# Tuning a Minibinder Against a Bacterial NYN Domain Protein, One Mutant at a Time

Target, an NYN domain-containing protein from bacteria: MATLWIIDAYNFIRQSRRFSELEAHDGPRGRRAALEWLGKFTAKTGERVSVVFDAYSGLHDKMLEERYRGLTVFSSRGGYTADEEIIAMVKQNRERAVVISSDRAILEAAIKAGASILKSDEFERELAKILQEEPSDKGDEEIQARARRRRTKGRAFQPPKEKKKALALLRKYQ
Starting binder, an 81-residue minibinder: MSKKEVIEEMIKLAKKILESKDKEEKAKLAKEIYRVYKNKFRPIMGDESRLRAWELIIFIAQGDESALRRFLELLEELAKQ

Backbone model:
């Protein structure tokens, strides 16, 4: 059974320097740029990728979906957050699910539901390697490493086992 | 049905929303726009146009007038192609 990559869309965009800058300038442009980039990943690897955005409408009683560049793009149901929809998807996919987010609550819930996890910035960095792109900022990795070291002082939240599996899945394409 | 005919149908529905002062009528029209999107627009349009329209229709269903005006702009752009 094939892996399903589940992307917390706004978290991914806002944790990315380049996509967050585009979103700040022109929201739809930033969203489309991120989806286009993720589409390159699906095109190169054939991996199944679902991208989940928060809902804004109360008129829909089911999750809305669309296809774009090989991705499946979802808007959560009215009254439901992206978090809730992501966890429902994890429960359907169990150990085949890999959740991409830097939101601690989402990652903890995903692990409890049996998924692998990877932080948004780590996923972006690994994809850049797969797509043979240069790093977007030479200092980004150093800055993120220092922030991560300081912010993960307790380390109970990010178990290496669930991250190791996600990284191994990506590194076979490098 | 031709691409131009589908686009004109959606323009007509969107303008009715813009002109309406009745919340319930606007909701009905937004549902009809989504129905036309799924049944007529999606099968004949490319990925980019589909995503742009899909996103805007969601906001129109919430009553977002700015999204409605952007949707009309998109449809007029597509009508020129």
């Amino acid at each position: 059974m094939a892996t399903l990559w589940i992307i917390d869309a706004y978290n991914f965009i806002r944790q990315s320097r380049r996509f967050s800058e585009l979103e700040a300038h022109d929201g739809p442009r930033g969203r489309r740029a991120a989806l286009e980039w993720l589409g390159k990943f699906t095109a190169k690897t054939g991996e199944r990728v679902s991208v989940v955005f928060d809902a804004y409408s109360g008129l829909h009683d089911k999750m809305l979906e669309e296809r774009y560049r090989g991705l499946t793009v979802f808007s959560s149901r009215g009254g439901y957050t992206a978090d809730e929809e992501i966890i429902a998807m994890v429960k359907q996919n169990r150990e085949r699910a890999v959740v991409i987010s830097s939101d601690r609550a989402i990652l903890e819930a995903a692990i409890k539901a049996g998924a692998s996890i990877l932080k948004s910035d780590e996923f972006e960095r690994e994809l850049a390697k797969i797509l043979q792109e240069e790093p977007s900022d030479k200092g980004d990795e150093e800055i993120q490493a220092r922030a991560r070291r300081r912010r993960t002082k307790g380390r109970a939240f990010q178990p290496p086992k669930e991250k190791k599996k996600a990284l191994a899945l990506l590194r076979k394409y490098q | 049905m031709s691409k131009k005919e589908v686009i004109e149908e959606m323009i007509k529905l969107a303008k009715k929303i813009l002109e309406s002062k009745d919340k319930e009528e606007k909701a009905k029209l937004a549902k009809e726009i989504y129905r036309v999107y799924k049944n007529k627009f999606r099968p004949i349009m490319g990925d980019e146009s589909r995503l742009r329209a899909w996103e805007l229709i969601i906001f129109i269903a919430q009553g977002d007038e700015s999204a409605l005006r952007r949707f009309l702009e998109l449809l007029e752009e597509l009508a020129k192609q």

No laboratory affinity measurement backs anything below: the structures and the rankings alike were computed.

The binder met a surface built from three kinds of target segment. Helical residues included Tyr10, Pro28, Arg31, Arg32 and Leu35. Strand residues ran from Leu64 to Tyr68, with Val73 and Ser75 close by. A loop from Asp54 to Lys62 formed one edge, and Arg69 sat in another loop. The site was therefore mixed: greasy patches at Leu35, Leu59, Leu64 and Val73, positive charge from several arginines, and negative charge at Glu65 and Glu66.

The starting binder used its helices 2 and 3. On helix 2, Tyr34 lay against the target's Leu64, Tyr37 hydrogen-bonded to Glu66, and Arg42 formed a salt bridge with Glu66. On helix 3, Asp47 and Leu51 met Tyr68, Trp54 covered a wide strand patch, Glu55 paired with Arg31, Ile58 rested on Leu64, and Ala61 touched Leu59.

Each mutant below carried one or more swaps made in the current lead, the best-ranked design so far. A mutant that ranked better became the next lead.

## 1. E55R

The first mutant carried a single swap, E55R, in the middle of helix 3. It was a poorer predicted binder, so the starting design remained the current lead. Binder Glu55 had formed a salt bridge with the target's Arg31. The model could not place the new Arg55 reliably, so its contacts are unknown. A likely reason is charge: arginine puts a positive group where the target is already positive, replacing attraction with repulsion.

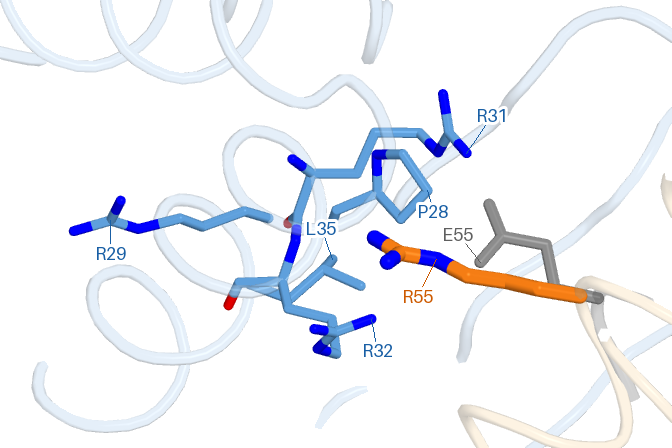
Close-up of E55R, with the variant laid onto the earlier design's pose: old side chain gray, new one orange, and target residues including Arg31 and Arg32 in blue. Throughout, dashed lines are the polar contacts of just the one model drawn; the discussion ignores those that don't recur across predictions.

## 2. D47F, L51Q and I58T

Three helix 3 swaps came together here: D47F, L51Q and I58T. Predicted affinity fell, and the current lead was kept. Before the change, Asp47 lay against the target's Tyr68 and its side chain hydrogen-bonded to the backbone of Arg69; Leu51 rested on Leu35 and Tyr68; Ile58 covered Leu64. None of the replacements could be placed with confidence. Polarity may have been the problem, since the swaps put a nonpolar ring in a polar spot and polar groups in two greasy ones. The mutant cannot show which swap mattered most.

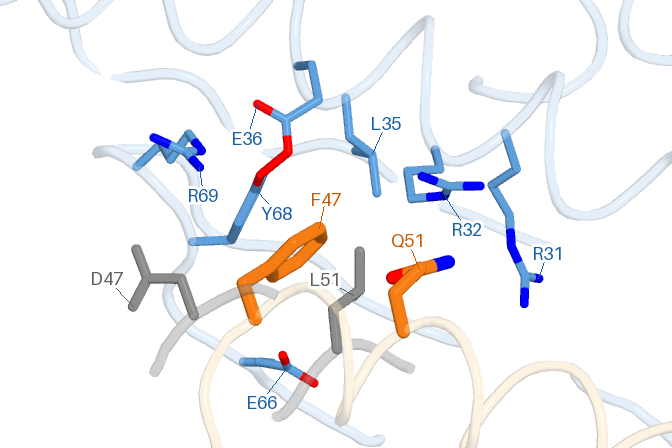
Close-up of L51Q and D47F near target residues Leu35, Glu66, Tyr68 and Arg69.

## 3. F59M

This mutant made one swap, F59M, on helix 3. Its predicted affinity was essentially unchanged, so the current lead stayed in place. Neither Phe59 nor Met59 held a steady contact with the target. Elsewhere, the salt bridge between binder Glu55 and the target's Arg31 was no longer seen, yet the ranking hardly moved. The simplest inference is that one nonpolar side chain stood in for another at a position doing little direct work.

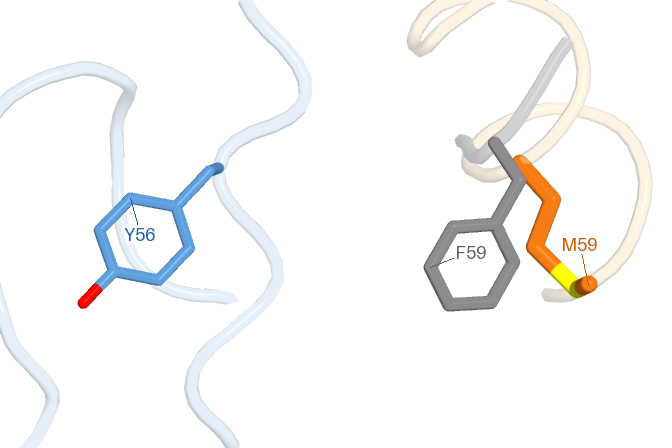
Close-up of F59M, with the target's Tyr56 drawn.

## 4. Y37M, W54F and A61I

Here Y37M on helix 2 was combined with W54F and A61I on helix 3. The mutant ranked worse, leaving the current lead as it was. Tyr37 had hydrogen-bonded to the target's Glu66. Trp54 had spread over Leu64, Glu65, Glu66, Val73, Phe74 and Ser75, while Ala61 had met Leu59. The new side chains had no dependable modelled positions. One plausible loss is the bond to Glu66, because methionine lacks tyrosine's hydroxyl group. With three changes at once, though, the blame cannot be divided.

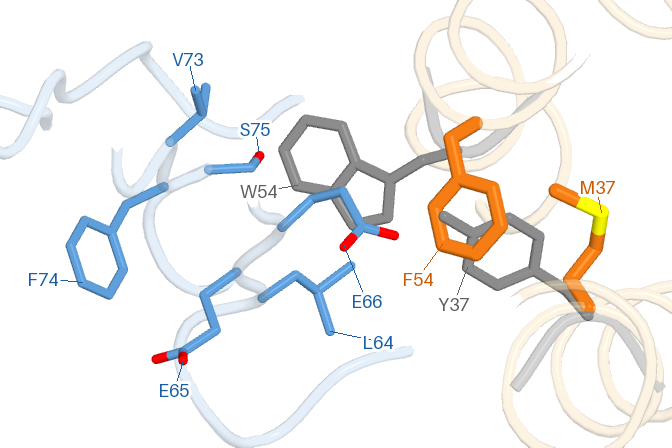
Close-up of W54F and Y37M, with the variant laid onto the earlier design's pose, near target residues Leu64, Glu65, Glu66 and Val73.

## 5. Y37E, L51H and F59M

The next mutant joined Y37E on helix 2 to L51H and F59M on helix 3. It was predicted to bind more weakly, and the current lead did not change. Tyr37 had been a hydrogen-bonding partner for the target's Glu66, and Leu51 had covered Leu35 and Tyr68. F59M had been neutral by itself, which turns suspicion toward the other two swaps without separating them. The computed pose was too uncertain to read new contacts. Charge offers a reasonable inference: Glu37 would bring a negative group toward the negative Glu66.

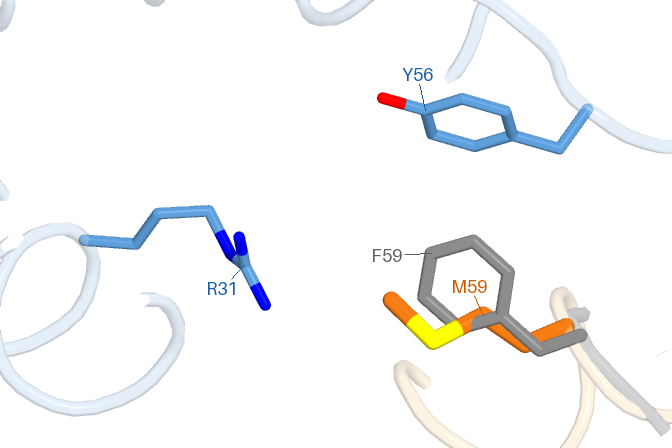
Close-up of F59M, with the variant laid onto the earlier design's pose, near target residues Arg31 and Tyr56.

## 6. A30G and D47E

Two swaps were made: A30G on helix 2 and D47E at the start of helix 3. The predicted effect was positive, and this mutant became the current lead. Position 30 made only marginal contact with the target's Leu59 before and after. Glu47 kept what Asp47 had done, lying against Tyr68 and hydrogen-bonding through its side chain to the backbone of Arg69. Nearby, binder Lys31 now reached Leu59 and Ile58 reached Ser75. Keeping a negative charge beside Arg69 probably suited the site, but the gain belongs to the pair, as neither swap was tested alone.

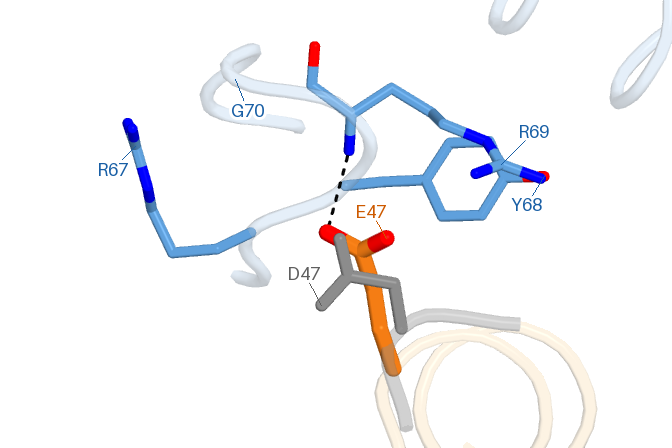
Close-up of D47E near target residues Arg67, Tyr68, Arg69 and Gly70.

## 7. L51F

One swap, L51F, was made on helix 3. The mutant ranked better and took over as the current lead. Leu51 had rested on the target's Arg32, Leu35 and Tyr68. Phe51 kept all three and added Glu66 and Val73. Two contacts also appeared away from the swap: binder Lys31 against His60, and a salt bridge from binder Arg70 to the target's Asp26. Because L51F stood alone, the improvement can be assigned to it. The larger, nonpolar aromatic ring likely covered more of this mostly greasy pocket.

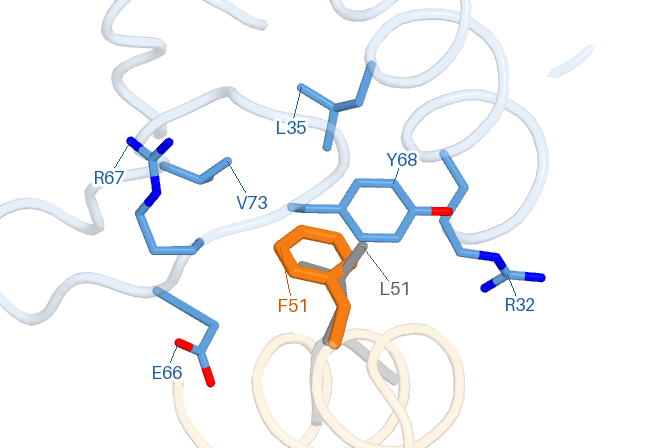
Close-up of L51F near target residues Arg32, Leu35, Glu66, Tyr68 and Val73.

## 8. W54F and E65I

This mutant paired W54F on helix 3 with E65I on helix 4. Predicted affinity dropped sharply, so the current lead stood. Trp54 had covered six target residues; Phe54 kept Leu64, Glu65 and Glu66 but lost Val73, Phe74 and Ser75. Position 65 had no steady target contact in either form. Binder Phe59 gained Tyr10, whereas Lys31 lost His60 and Phe51 lost Glu66. The smaller ring's shorter reach may explain part of the drop, although this pair could not rule out a contribution from E65I.

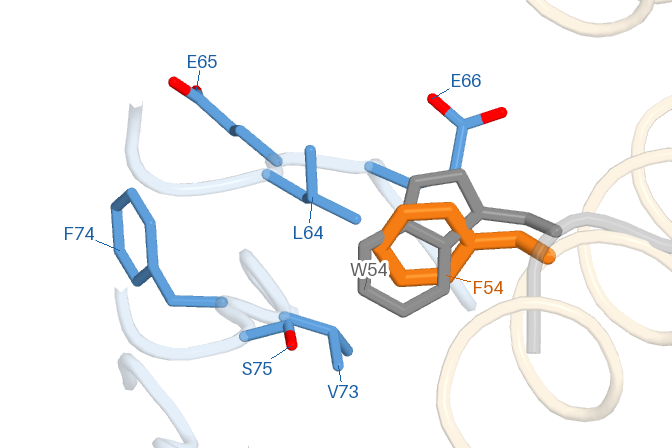
Close-up of W54F near target residues Leu64, Glu65, Glu66, Val73, Phe74 and Ser75.

## 9. E48W and W54L

Two helix 3 positions changed, through E48W and W54L. The mutant was a much poorer predicted binder, and the current lead was retained. Glu48 had formed a salt bridge with the target's Arg69 and a hydrogen bond with Tyr68, despite sitting near the like-charged Glu36. Trp54 had held its broad strand patch. Neither new side chain was placed reliably. Tryptophan carries no charge, so losing the pairing with Arg69 is a fair suspect, but the two swaps cannot be told apart.

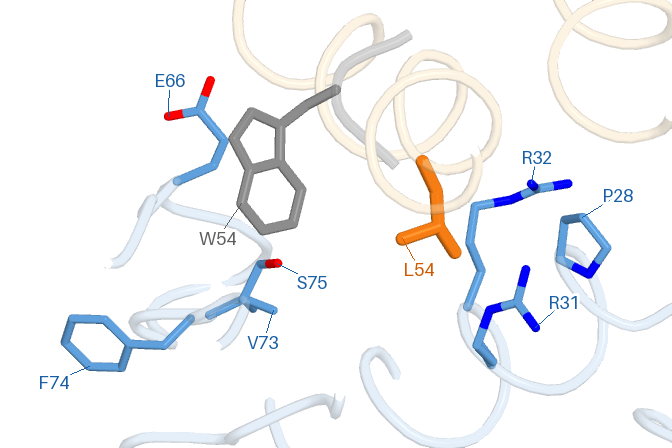
Close-up of W54L, with the variant laid onto the earlier design's pose, near target residues Arg31, Arg32, Glu66, Val73 and Phe74.

## 10. W54F

W54F was now tried by itself in the current lead. The predicted effect was strongly negative, and the lead did not move. Phe54 again held Leu64, Glu65 and Glu66 on the target while giving up Val73, Phe74 and Ser75. Binder Lys31 also lost His60, and Phe51 lost Arg32. This mutant isolates the swap: in this version of the binder, W54F was costly without any help from E65I. The likely reason is size, as phenylalanine has less nonpolar surface than tryptophan to cover the patch.

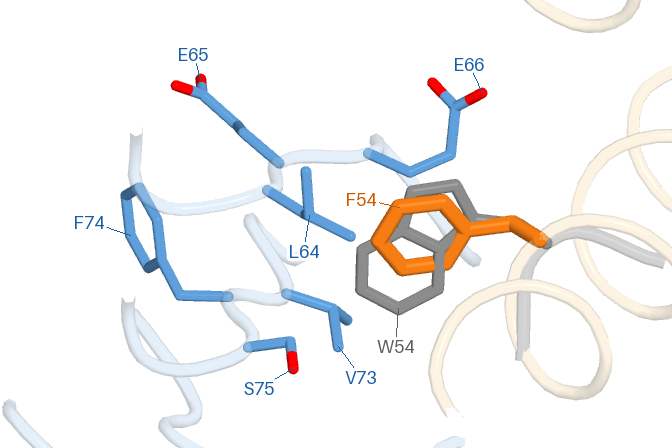
Close-up of W54F as a single swap, near target residues Leu64, Glu65, Glu66, Val73, Phe74 and Ser75.

## 11. Y34F, Y37F and E48Q

Y34F and Y37F on helix 2 were combined with E48Q on helix 3. The result was predicted to bind far more weakly, and the current lead remained. Phe34 still met the target's Leu64, trading His60 for Leu59. Phe37 lost the hydrogen bond to Glu66, leaving only a faint contact. Gln48 lost the salt bridge to Arg69 and the contacts with Tyr68. Other changes went both ways: binder Leu56 reached Pro28, but Glu47 came away from Tyr68. The three swaps together removed two hydroxyls and a charge, which probably hurt at this polar edge.

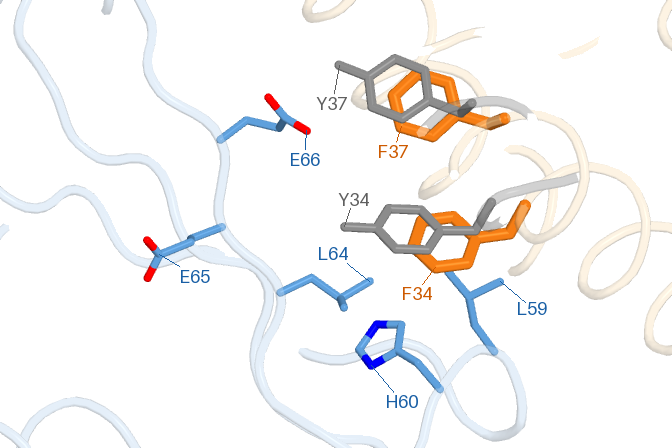
Close-up of Y34F and Y37F near target residues Leu59, His60, Leu64, Glu65 and Glu66.

## 12. K23R and A61V

This mutant carried K23R on helix 2 and A61V on helix 3. It ranked worse, and the current lead held. Position 23 had no steady target contact in either form. Ala61 had grazed the target's Leu59 and His60, while Val61 made only a light contact with Ser57. Around them, binder Ala27 lost Leu59 and Lys31 lost His60. The weaker hold on this loop may explain the fall, but the contacts do not show which swap caused it.

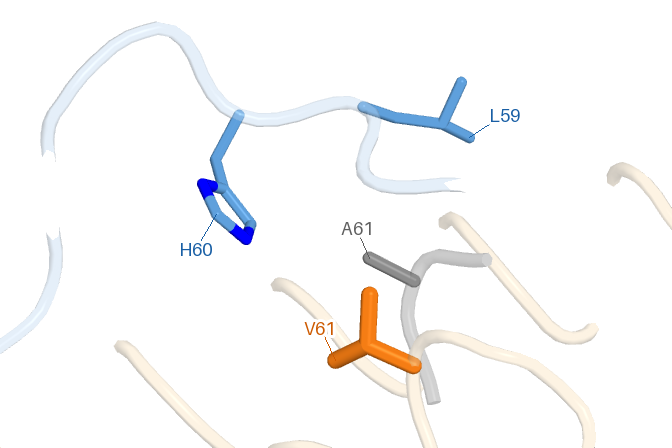
Close-up of A61V near target residues Leu59 and His60.

## 13. R35D and P43G

Both swaps, R35D and P43G, fell on helix 2. Predicted affinity declined, so the current lead was unchanged. Arg35 and Pro43 had made no steady target contact; Asp35 came marginally near His60, and Gly43 met nothing. Binder Arg50 gained a salt bridge with Glu66 and Gln62 reached Tyr56, while Lys31 lost His60 and Phe51 lost Arg32. With contacts both won and lost, the interface does not clearly explain the result.

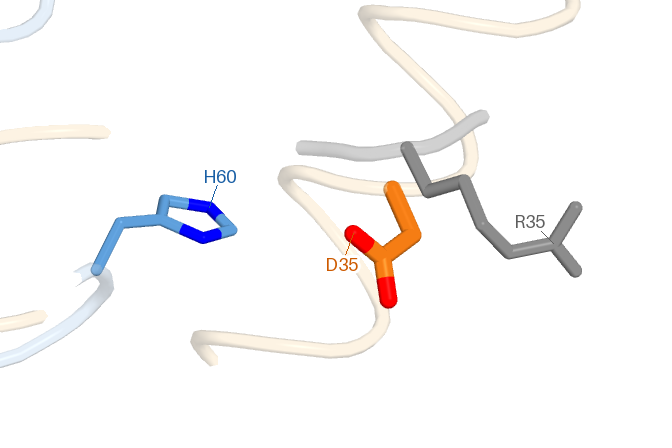
Close-up of R35D near the target's His60.

## 14. E47F and F59V

Helix 3 received two swaps, E47F and F59V. The mutant ranked far worse, and the current lead stayed. Glu47 had been busy: it lay against the target's Tyr68, formed a salt bridge with Arg69, and hydrogen-bonded through its side chain to that residue's backbone. Phe59 had only grazed Tyr10. No trustworthy pose emerged for the replacements. Phenylalanine can supply neither the charge nor the side-chain hydrogen bond, a probable cause of the loss, though F59V was present too.

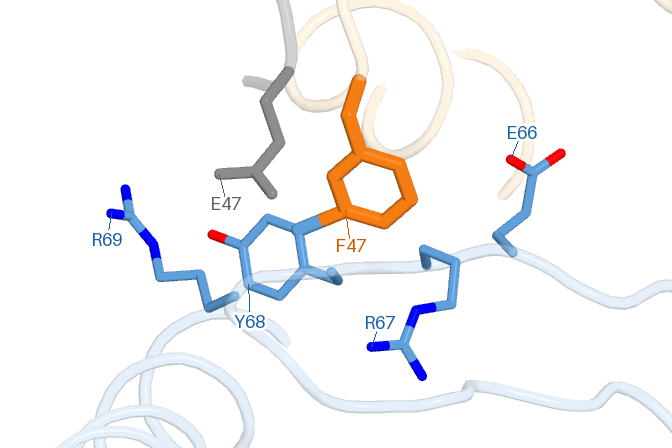
Close-up of E47F near target residues Glu66, Arg67, Tyr68 and Arg69.

## 15. E47Y and R52D

E47Y and R52D were made together on helix 3. This was a much weaker binder by prediction, and the current lead was kept. The whole binder shifted in the modelled complex. Tyr47 had no steady target contact, and Asp52 moved onto Tyr68, whereas Arg52 had rested on the like-charged Arg32. Binder Trp54 now met Arg32, and Glu48 lost its hydrogen bond to Tyr68. Losing Glu47's negative charge beside Arg69 may have loosened the old arrangement, but the shift prevents a clean assignment.

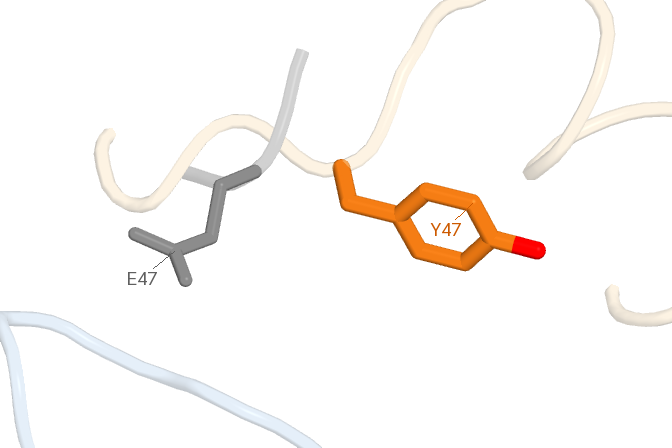
Close-up of E47Y, with the old binder laid onto the new pose and no target residue close enough to be drawn.

## 16. K31M and A61V

K31M on helix 2 was paired with A61V on helix 3. The mutant was a better predicted binder and became the current lead. Lys31 had rested on the target's Leu59 and His60; Met31 met His60, Lys62 and Leu64. Val61 now lay against His60 and Leu64, where Ala61 had made only slight contact. Binder Trp54 also gained a side-chain hydrogen bond to the backbone of Glu65. Two nonpolar side chains near Leu64 plausibly worked well together. A61V had appeared in a weaker mutant alongside K23R, so its value may depend on its company.

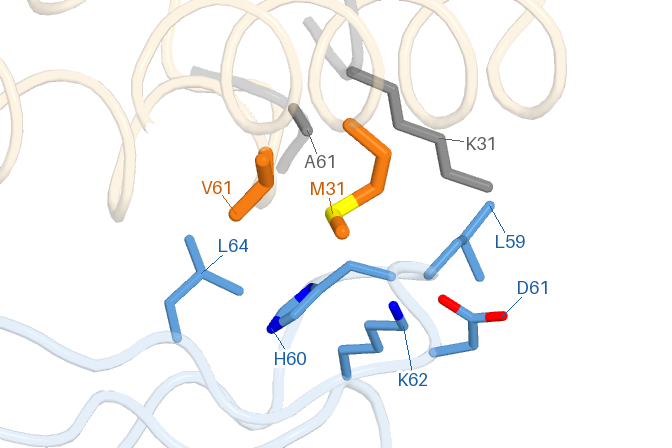
Close-up of K31M and A61V near target residues Leu59, His60, Lys62 and Leu64.

## 17. M1P, W54F and I58V

This mutant combined M1P in the loop at the start of the chain with W54F and I58V on helix 3. It ranked better than the current lead and replaced it. Position 1 had no steady target contact in either form. Phe54 kept Leu64, Glu65 and Glu66, but lost Val73, Phe74, Ser75 and the hydrogen bond to the backbone of Glu65. Val58 kept Ser75 and gave up Leu64. On contacts alone this looks like a loss, so they do not explain the gain. The altered surroundings, now including Met31 and Val61, may have made Phe54 acceptable, but that remains a guess.

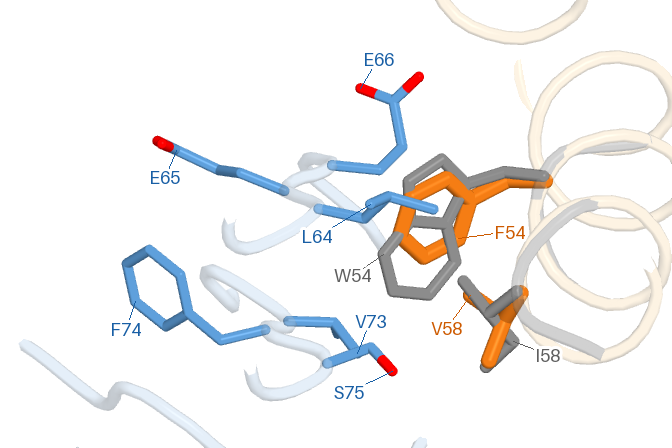
Close-up of W54F and I58V near target residues Leu64, Glu65, Glu66, Val73, Phe74 and Ser75.

## The best design and what this target wants

The last mutant was the best design overall, with predicted affinity far above that of the starting binder.

Final binder: PSKKEVIEEMIKLAKKILESKDKEEKAKLGMEIYRVYKNKFRPIMGEESRFRAFELIVFIVQGDESALRRFLELLEELAKQ

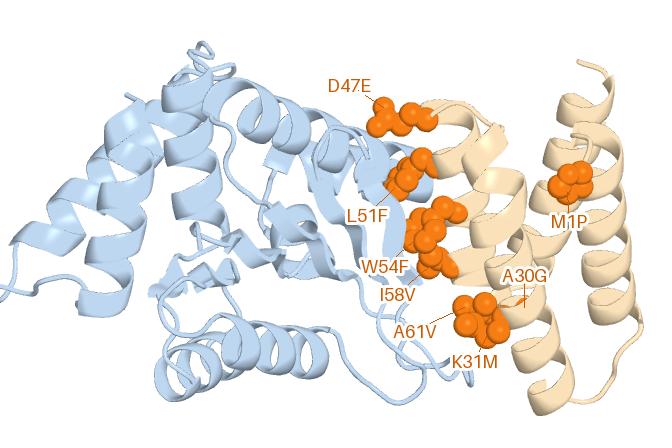
The whole final complex, with the target pale blue, the binder pale orange, and the side chains that differ from the start shown as orange spheres.

The predictions favor a binder that matches charge at the rim and places nonpolar side chains over the greasy patches. At positions 47, 48 and 55, they favor glutamate facing the target's arginines. Reversing the charge at 55 was unfavorable by itself. Aromatic swaps at 47, and the loss of charge at 48, appeared only in poorer mutants, always with other changes.

Toward the target's Glu66, the predictions favor keeping Tyr37 for its hydrogen bond and Arg42 for its salt bridge. Methionine, glutamate and phenylalanine at 37 all came in weaker combinations; Arg42 was never varied.

Position 51 gives the clearest lesson: a large, nonpolar aromatic residue is favored over leucine, while glutamine and histidine appeared only in poorer mixtures. Near His60 and Leu64, Met31 and Val61 are favored as a pair. Valine at 58 belongs to the best design, but its own effect is unknown.

Position 54 calls for caution. Phenylalanine was clearly unfavorable alone in an earlier lead, yet it is part of the best design. An aromatic residue seems suitable there, with the choice depending on its neighbors. Position 59 tolerated methionine, so it looks less demanding.

What the predictions advise against is placing positive charge beside the arginines, negative charge beside Glu66, or polar groups in the pocket around Leu35 and Tyr68. They also suggest retesting a swap when its surroundings change.